# Designing an antibody Fv against a Wolbachia leucine-rich repeat protein

The target is a leucine-rich repeat domain-containing protein from an unclassified Wolbachia, possibly a single domain of it: MLHLNDNKISDEGAKALANGKLTSFTSLNLGKNNISDEGVKELSKLTNLTSLNLSNNNIGDEGVKELSKLTNLTSLNLSNNNIGDEGVKELSKLTNLTSLNLSFSCIFP

The starting Fv, numbered sequentially along its heavy (H:) and light (L:) chains, is: VH: QVQLQQSGPELVRPGASVKMSCKASGYTSTASFIHWVKQRPGQALEWIGMILPLIDKTTLNQKFRGKATLNVDKSSNTAYMQLSSLTSEDSAVYYCARIYRKVVYWGQGTTLTVSS VL: DIQMTQSPASLSASVGETVTITCRASENVDEDLTWYQQKQGKSPQLLVYNADNLAEGVPSRFSGSGSGTQFSLKINSLQPEDFGGYFCQHSFLNPWTFGGGTKLEVK

The two are predicted to dock like this:
Amino acid sequence: MLHLNDNKISDEGAKALANGKLTSFTSLNLGKNNISDEGVKELSKLTNLTSLNLSNNNIGDEGVKELSKLTNLTSLNLSNNNIGDEGVKELSKLTNLTSLNLSFSCIFP
Amino acid sequence: QVQLQQSGPELVRPGASVKMSCKASGYTSTASFIHWVKQRPGQALEWIGMILPLIDKTTLNQKFRGKATLNVDKSSNTAYMQLSSLTSEDSAVYYCARIYRKVVYWGQGTTLTVSS
Amino acid sequence: DIQMTQSPASLSASVGETVTITCRASENVDEDLTWYQQKQGKSPQLLVYNADNLAEGVPSRFSGSGSGTQFSLKINSLQPEDFGGYFCQHSFLNPWTFGGGTKLEVK
């Protein structure tokens, strides 16, 4: 488990992490940062992830669509983001999830 | 106002099954989890599990596998929980809860009494 | 399962006092810690989410802190309406679990 929570990591920081030594990591905590959908697009390259915490960021439906590519995820924390119906629909693609946290994230019409 | 209205109290015999309901009214969504929680007097609350109606995803606490079954009727905005093979250990107040935006909405609770 | 150990189990205090309630997780739960208030015979009510975010409508005399395995709820200058039950809950991994609760009583 790599803990990078609460470090003011931006989308550029997320890109740097995705292209760096994190490609072998299976567990990553990026909660309480400044990551948006663009940063998530970069993080979706980390296909070995089984556990990902992105709580308390600025992630919307397009970010969740990118996350749905991480099919090895068994645990995903998206609490306190900005996810609507379309983002939630994309989560059905993550068939291995045994832990999913959407608390305080869902925005709907 | 979002409100969760739960079905009334149940008095049942051991070995029976019971089905309780949780109806949402007001501004509601199918894309947020509906949680079920058990509370026995003098004991910690226990999370039973949750169901996400929009994609029909159910997640159960392993302790309640085979005991609890969660369902939802999206057209009536009503969640259901069935408890099977009841014993005195199942006597409790059961709550439904829903987290929507920055608020947690709780039902008023359903009291289940299993009496021999 | 991750166990939440809450202390104290009961606490007596006077109006105007400051109290602190703690929760310890048996394993790391990041910031996925929620505090609830529960009056006798009533449904729980949200106080703090994600460890330190005060819920809307909750008086500023309430505050949450902590991360990882150690968490605290602080109530400054107790008011008569603050007496009742309090408990924490983690939402880190399945199953979500609750602390055993703290009964806050008037002295």
């Amino acid at each position: 488990m790599l803990h990078l929570n609460d470090n003011k990591i931006s989308d550029e920081g997320a890109k740097a992490l995705a292209n760096g030594k994190l490609t072998s990591f299976t567990s990553l905590n990026l909660g309480k940062n400044n990551i948006s959908d663009e940063g998530v697009k970069e993080l979706s390259k980390l296909t070995n992830l089984t556990s990902l915490n992105l709580s308390n960021n600025n992630i919307g439906d397009e970010g969740v669509k990118e996350l749905s590519k991480l099919t090895n995820l068994t645990s995903l924390n998206l609490s306190n983001n900005n996810i609507g119906d379309e983002g939630v629909k994309e989560l059905s693609k993550l068939t291995n999830l045994t832990s999913l946290n959407l608390s305080f994230s869902c925005i709907f019409p | 106002q979002v409100q969760l209205q739960q079905s009334g109290p149940e008095l049942v015999r051991p070995g029976a099954s019971v089905k309780m309901s949780c109806k949402a009214s007001g501004y509601t969504s199918t894309a947020s989890f509906i949680h079920w929680v058990k509370q026995r007097p003098g004991q910690a609350l226990e999370w039973i599990g949750m169901i996400l109606p929009l994609i029909d995803k159910t997640t159960l606490n392993q302790k309640f596998r085979g005991k609890a079954t969660l369902n939802v009727d999206k057209s009536s905005n009503t969640a259901y929980m069935q408890l099977s093979s009841l014993t005195s250990e199942d006597s409790a107040v059961y709550y439904c809860a829903r987290i929507y935006r920055k608020v947690v909405y709780w039902g008023q609770g359903t009291t289940l009494t299993v009496s021999s | 399962d991750i166990q939440m150990t809450q202390s104290p189990a009961s606490l007596s205090a006077s109006v105007g006092e400051t109290v602190t309630i703690t929760c310890r997780a048996s394993e790391n739960v990041d910031e996925d810690l929620t505090w609830y208030q529960q009056k006798q015979g009533k449904s729980p009510q949200l106080l703090v989410y994600n460890a330190d975010n005060l819920a809307e409508g909750v008086p500023s005399r309430f505050s949450g802190s902590g991360s990882g395995t150690q968490f605290s709820l602080k109530i400054n200058s107790l008011q008569p309406e603050d007496f009742g039950g309090y408990f924490c809950q983690h939402s880190f991994l399945n199953p979500w679990t609750f602390g055993g609760g703290t009964k806050l009583e008037v002295k």

Every structure and effect described here comes from computational prediction, and none is measured.

## Around the target's L100 to C106

Does H:S32->T/H:L52->F, in CDR-H1 and CDR-H2, help or hurt? It is predicted to hurt. Threonine reaches the target's C106, and phenylalanine meets V88 as leucine did, but nearby H:L54 and H:I55 lose touch with D85 and L91 on the target's helix. Extra bulk may unsettle that face, though neither mutation can be blamed individually. The starting sequence remains the working design.

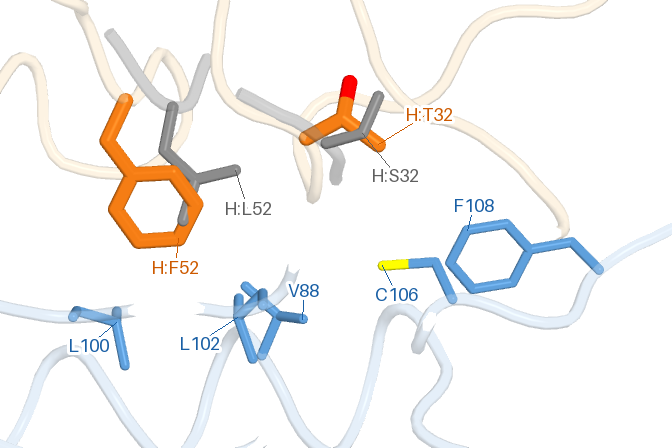
H:S32->T/H:L52->F near target V88, L102 and C106, with old side chains gray, new ones orange and target residues blue. These views use one predicted model apiece and draw its polar contacts as dashes; the description keeps to bonds found in a majority of the models.

Would you expect L:W96->S, in CDR-L3, to improve, impair or maintain binding? It likely maintains it. The tryptophan only grazes L100, N101 and S103, and serine makes no lasting contact. Hydrogen bonds from L:S91 to N101 and L:N94 to S99 drop out, yet the large ring seems to contribute little here. The mutation is not kept.

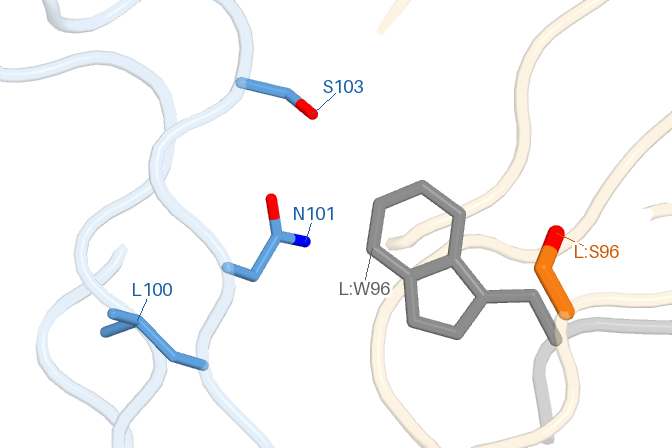
L:W96->S beside target L100, N101 and S103.

Does the framework mutation L:Y49->V cost us anything in binding? Yes, the predicted loss is large, and tyrosine stays. Both residues touch F104, but a short, branched valine probably covers much less of that ring than an aromatic partner does. H:K102 also loses its hydrogen bond to the F104 backbone, and L:N94 its bond to S99.

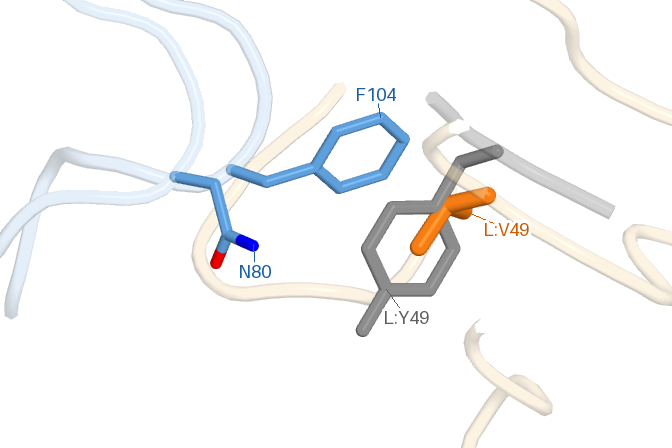
L:Y49->V with target N80 and F104.

Is H:F33->P, in CDR-H1, a help or a hindrance? The prediction is that it helps. Phenylalanine lies against L100 and L102, whereas proline keeps only L102. Its neighbors fill in: H:M50 reaches L100, H:L52 shifts from V88 to L102, and H:S32 meets C106. A compact, rigid residue may let these loops settle onto the hydrophobic patch, outweighing a lost salt bridge between L:D52 and K32. The proline joins the working design.

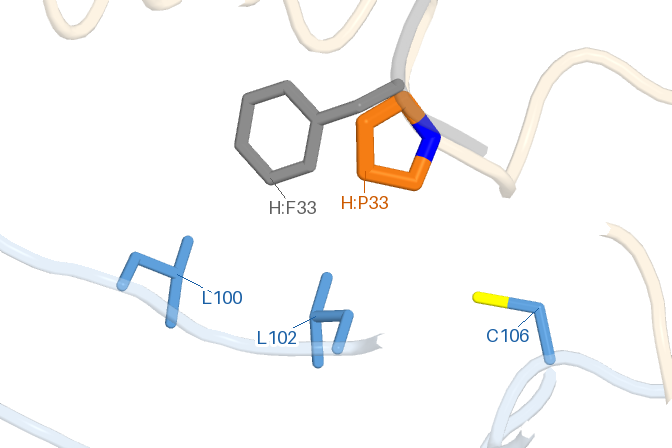
H:F33->P with target L100, L102 and C106.

## The target's tail and the strand at S99

Should H:Y100->F, in CDR-H3, improve, impair or maintain binding? It likely maintains it. Tyrosine rests against F108 and hydrogen-bonds to its backbone. Phenylalanine gives up that bond but keeps the contact and adds C106, which suggests that the hydroxyl is dispensable. With no clear gain, tyrosine stays.

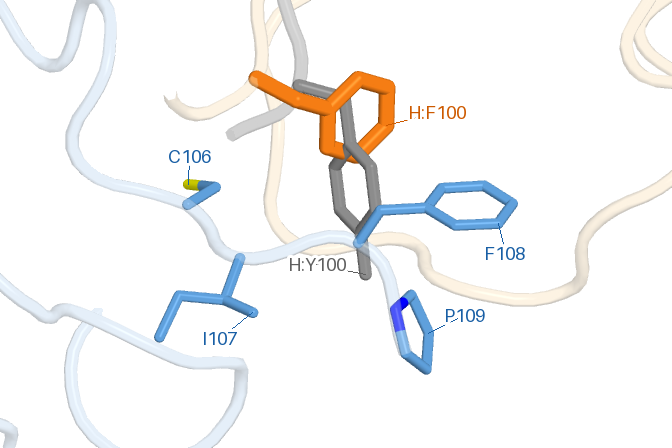
H:Y100->F beside target C106, I107, F108 and P109.

Is there a price for removing the ring altogether with H:Y100->L? No, binding is predicted to hold. Leucine also lacks the backbone hydrogen bond and still leans on F108, so this contact apparently does not need an aromatic side chain. The working design is unchanged.

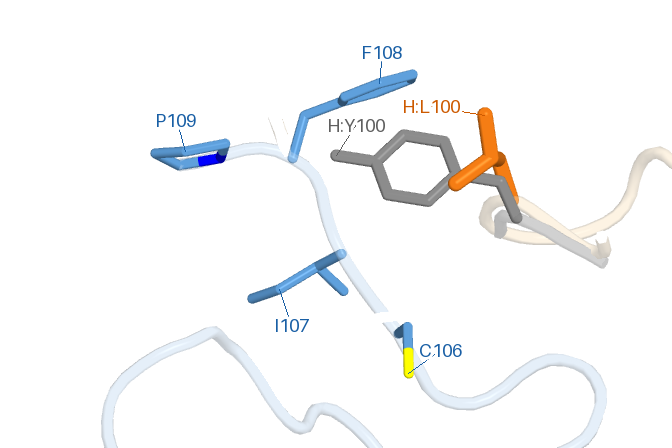
H:Y100->L beside target C106, I107, F108 and P109.

Does L:N94->Y, in CDR-L3, help or hurt? It hurts in the model, and is dropped. Asparagine hydrogen-bonds to the T98 backbone, sits against S99 and bonds to it through its own backbone. Tyrosine keeps the S99 contacts but trades the T98 bond for one to the L100 backbone. Meanwhile H:M50, H:L52 and H:K57 lose their packing with L100, L102 and L97. The small amide may fit this strand in a way that leaves the heavy chain better seated.

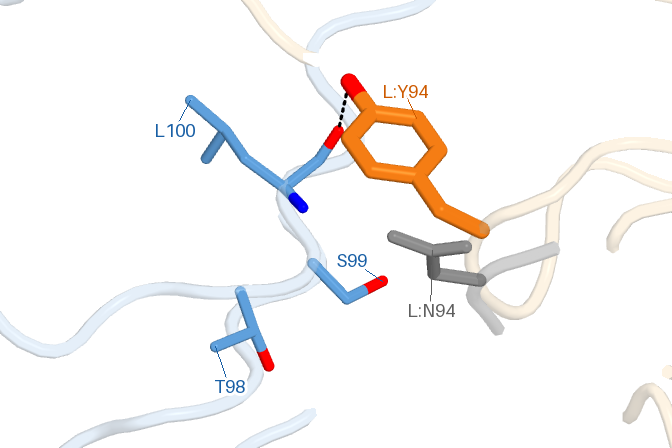
L:N94->Y along target T98, S99 and L100.

What would you estimate for H:Y27->N, in CDR-H1: improved, impaired or maintained binding? Likely maintained. Tyrosine touches F108, while asparagine only brushes F108 and P109. H:Y105 picks up F108 and H:R101 reaches I107, so the target's tail seems able to find other partners. The mutation is not carried forward.

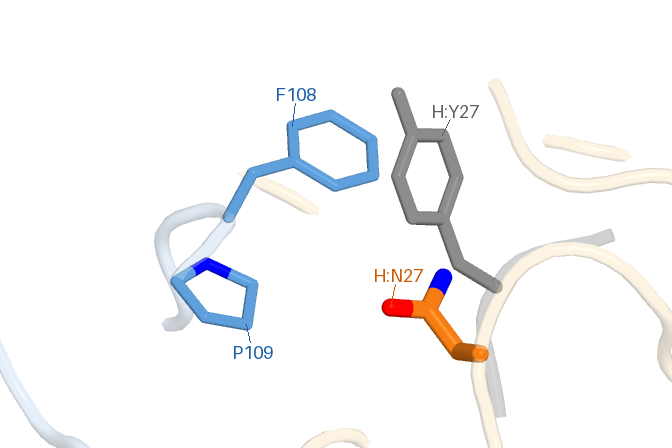
H:Y27->N near target F108 and P109.

## The light-chain loops and the polar face

Does L:E31->I/L:N94->L, in CDR-L1 and CDR-L3, cost us anything? Yes, binding is predicted to weaken, so both are set aside. Isoleucine removes a negative charge close to the target's D6 and touches N56, which looks reasonable. Leucine, however, loses the hydrogen bonds to T98 and S99 and hardly reaches L100. This fits the earlier hint that L:N94 suits the strand, although the trial cannot separate the two mutations.

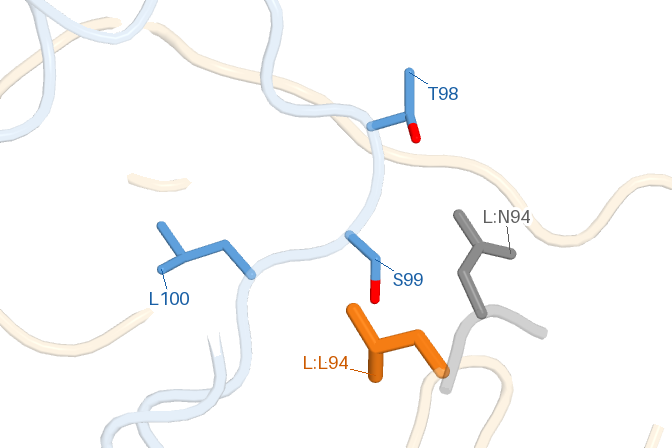
L:N94->L along target T98, S99 and L100.

Will L:D32->E/L:L93->I, in the same two loops, help or hurt? It is predicted to help, and both mutations enter the working design. Aspartate hydrogen-bonds to N77 and S79; glutamate, one carbon longer, keeps those bonds and also reaches S55. At L:93, either side chain only skims S75 and S99. The wider polar network is a plausible cause, but it is not tested alone, and the gain comes despite lost bonds from H:K102 to N80 and F104 and from L:D30 to N53.

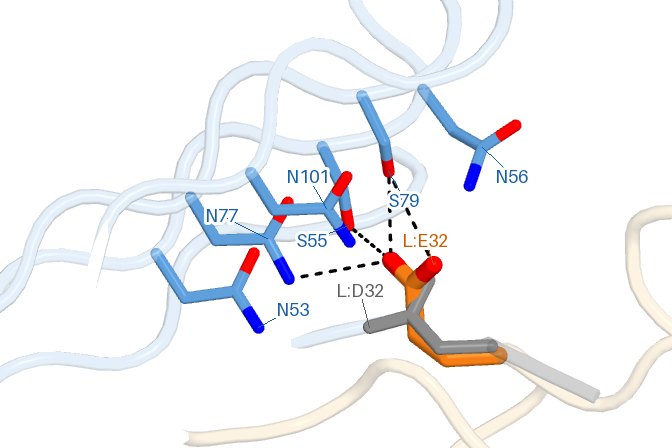
L:D32->E among target N53, S55, N56, N77, S79 and N101.

## The heavy-chain loops from helix to tail

Do you expect H:M50->V, at the start of CDR-H2, to improve, impair or maintain binding? It likely impairs it. Methionine lies against L100, while valine has no stable contact with the target, and H:S32 also slips off C106. A long, flexible hydrophobic side chain seems necessary to span this gap, so methionine stays.

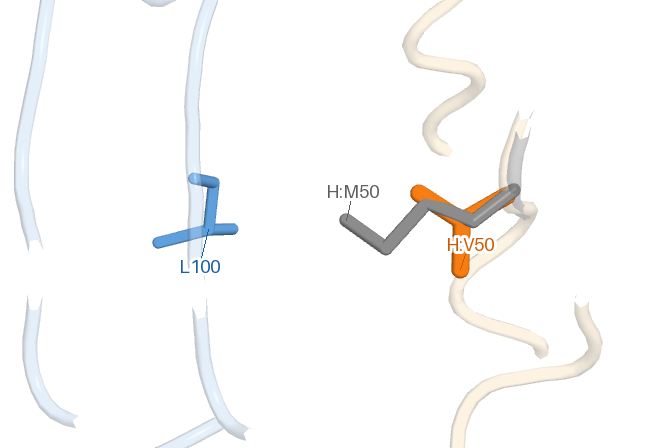
H:M50->V near target L100.

Does H:S32->G/H:L52->M come at a cost? Yes, a large one is predicted, and the pair is discarded. Glycine nearly loses the contact that serine makes with C106. Methionine keeps L102 but exchanges the helix residue V88 for L100. A looser CDR-H1 or a weaker hold on the helix could be responsible, but these positions again change together, so the cause stays open.

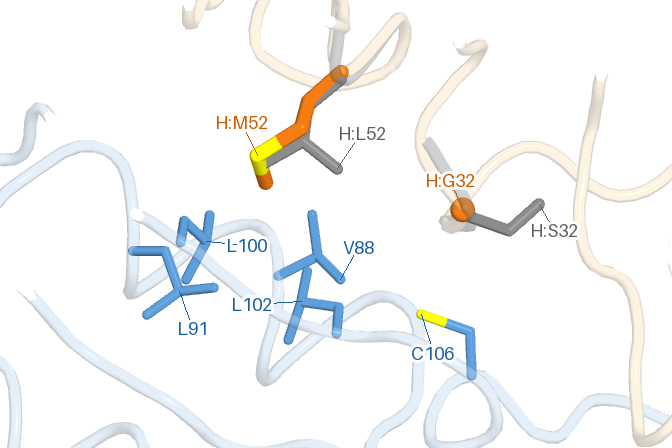
H:S32->G/H:L52->M with target V88, L91, L100, L102 and C106.

Does H:R101->K, in CDR-H3, help or hurt? Neither, by the prediction, and arginine stays. Both residues form a backbone-to-backbone hydrogen bond with C106. Lysine adds bonds to N82 and the N81 backbone and touches F104 and I107. These extra contacts bring no clear benefit, perhaps because the shared backbone bond is what counts.

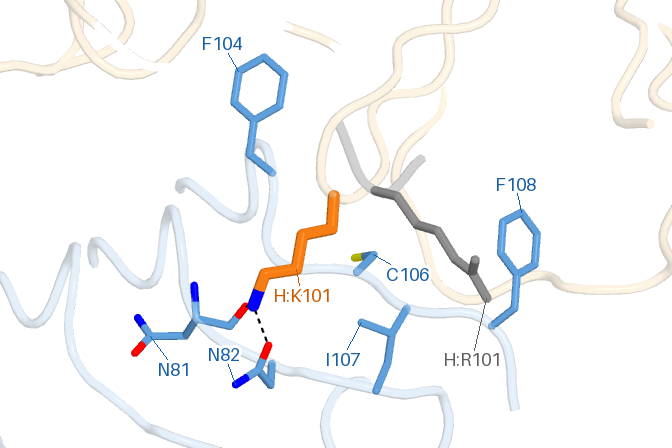
H:R101->K with target N81, N82, F104, C106 and I107.

Is H:A31->S/H:T59->V, in CDR-H1 and CDR-H2, likely to improve, impair or maintain binding? Likely to maintain it. Alanine simply touches D85, whereas serine also hydrogen-bonds to it and reaches V88. Valine, lacking threonine's hydroxyl, loosens the contact with T98. A gain and a loss may cancel, or both may be minor. Neither mutation is adopted.

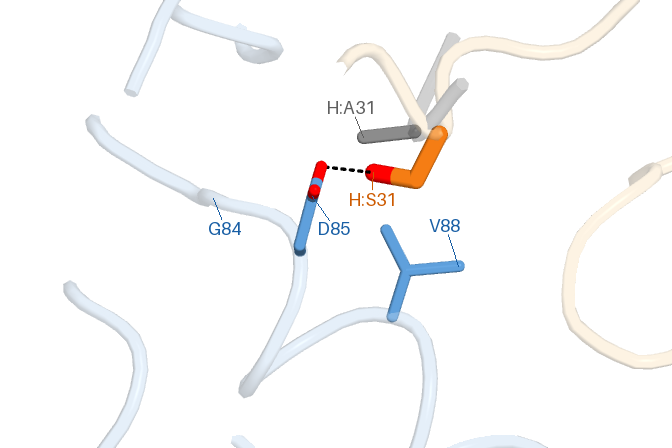
H:A31->S beside target G84, D85 and V88.

Do we give anything up with H:Y100->T? No, predicted binding holds again. In the current working design tyrosine just rests against F108, and the much smaller threonine does the same. Together with phenylalanine and leucine, this points to a tolerant position. Tyrosine is retained.

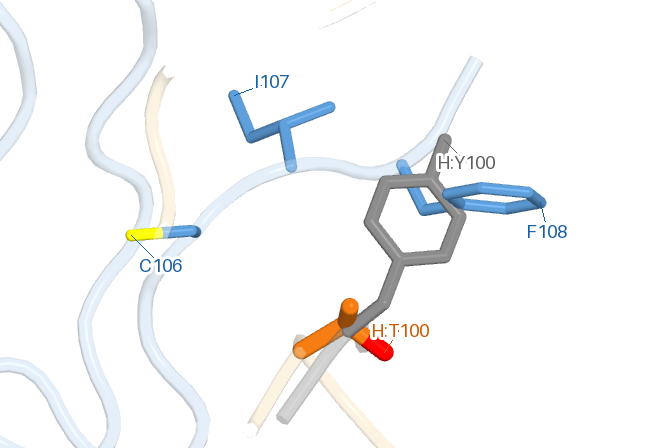
H:Y100->T beside target C106, I107 and F108.

## CDR-L3 and the target's N101

Does L:F92->T/L:W96->Y help or hurt? It is predicted to hurt, and is not kept. Phenylalanine has only glancing contact with N29, N53 and N77, and threonine with N77. Tryptophan now lies against N101, and tyrosine replaces that contact with a hydrogen bond to the L100 backbone. Since serine was tolerated at L:96 in an earlier design, losing tryptophan is not an obvious explanation, and the contacts leave the decline unresolved.

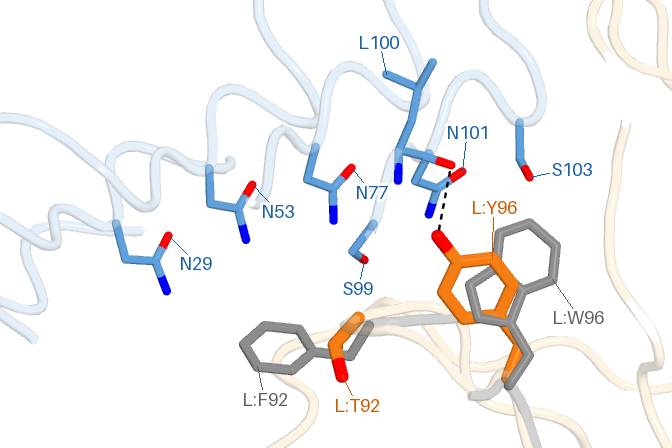
L:F92->T/L:W96->Y with target N29, N53, N77, L100 and N101.

## What this target wants from a binder

The best design overall carries H:F33->P/L:D32->E/L:L93->I. It is predicted to bind better than the start, with a confidently modelled interface: VH: QVQLQQSGPELVRPGASVKMSCKASGYTSTASPIHWVKQRPGQALEWIGMILPLIDKTTLNQKFRGKATLNVDKSSNTAYMQLSSLTSEDSAVYYCARIYRKVVYWGQGTTLTVSS VL: DIQMTQSPASLSASVGETVTITCRASENVDEELTWYQQKQGKSPQLLVYNADNLAEGVPSRFSGSGSGTQFSLKINSLQPEDFGGYFCQHSFINPWTFGGGTKLEVK

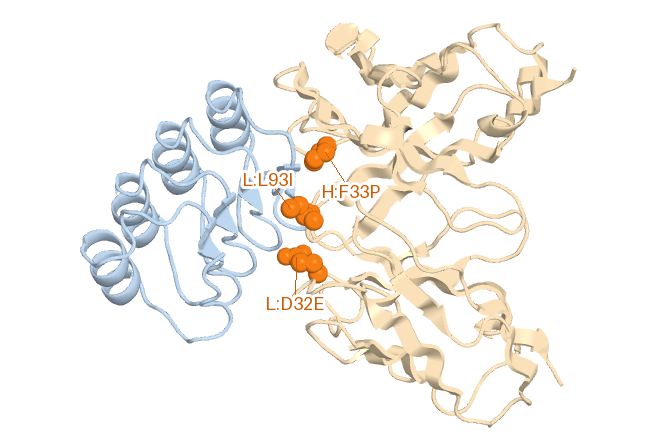
The final complex, with the target pale blue, the binder pale orange and side chains that differ from the start as orange spheres.

The predictions favor hydrophobic cover for the target's L100, L102 and F104. That means a compact proline at H:33, a long methionine at H:50 and an aromatic tyrosine at L:49, which surrounds F104 together with L:L46, H:I99 and H:V104. Aliphatic H:L52, H:L54 and H:I55 hold the helix from D85 to S92.

On the polar face, the predictions favor hydrogen-bonding side chains of suitable reach: glutamate at L:32 for S55, N77 and S79 (tested only alongside L:I93), and asparagine at L:94 for T98 and S99. L:S91 supplies bonds to N101. Around the tail, H:27, H:100 and H:101 tolerate the replacements tried, without a clear gain.

The predictions argue against shortening L:Y49 or H:M50 to valine, putting a bulkier, less polar residue at L:94, and changing H:S32 with H:L52, or L:F92 with L:W96, in the pairs tried. Added contacts alone are a poor guide to stronger predicted binding.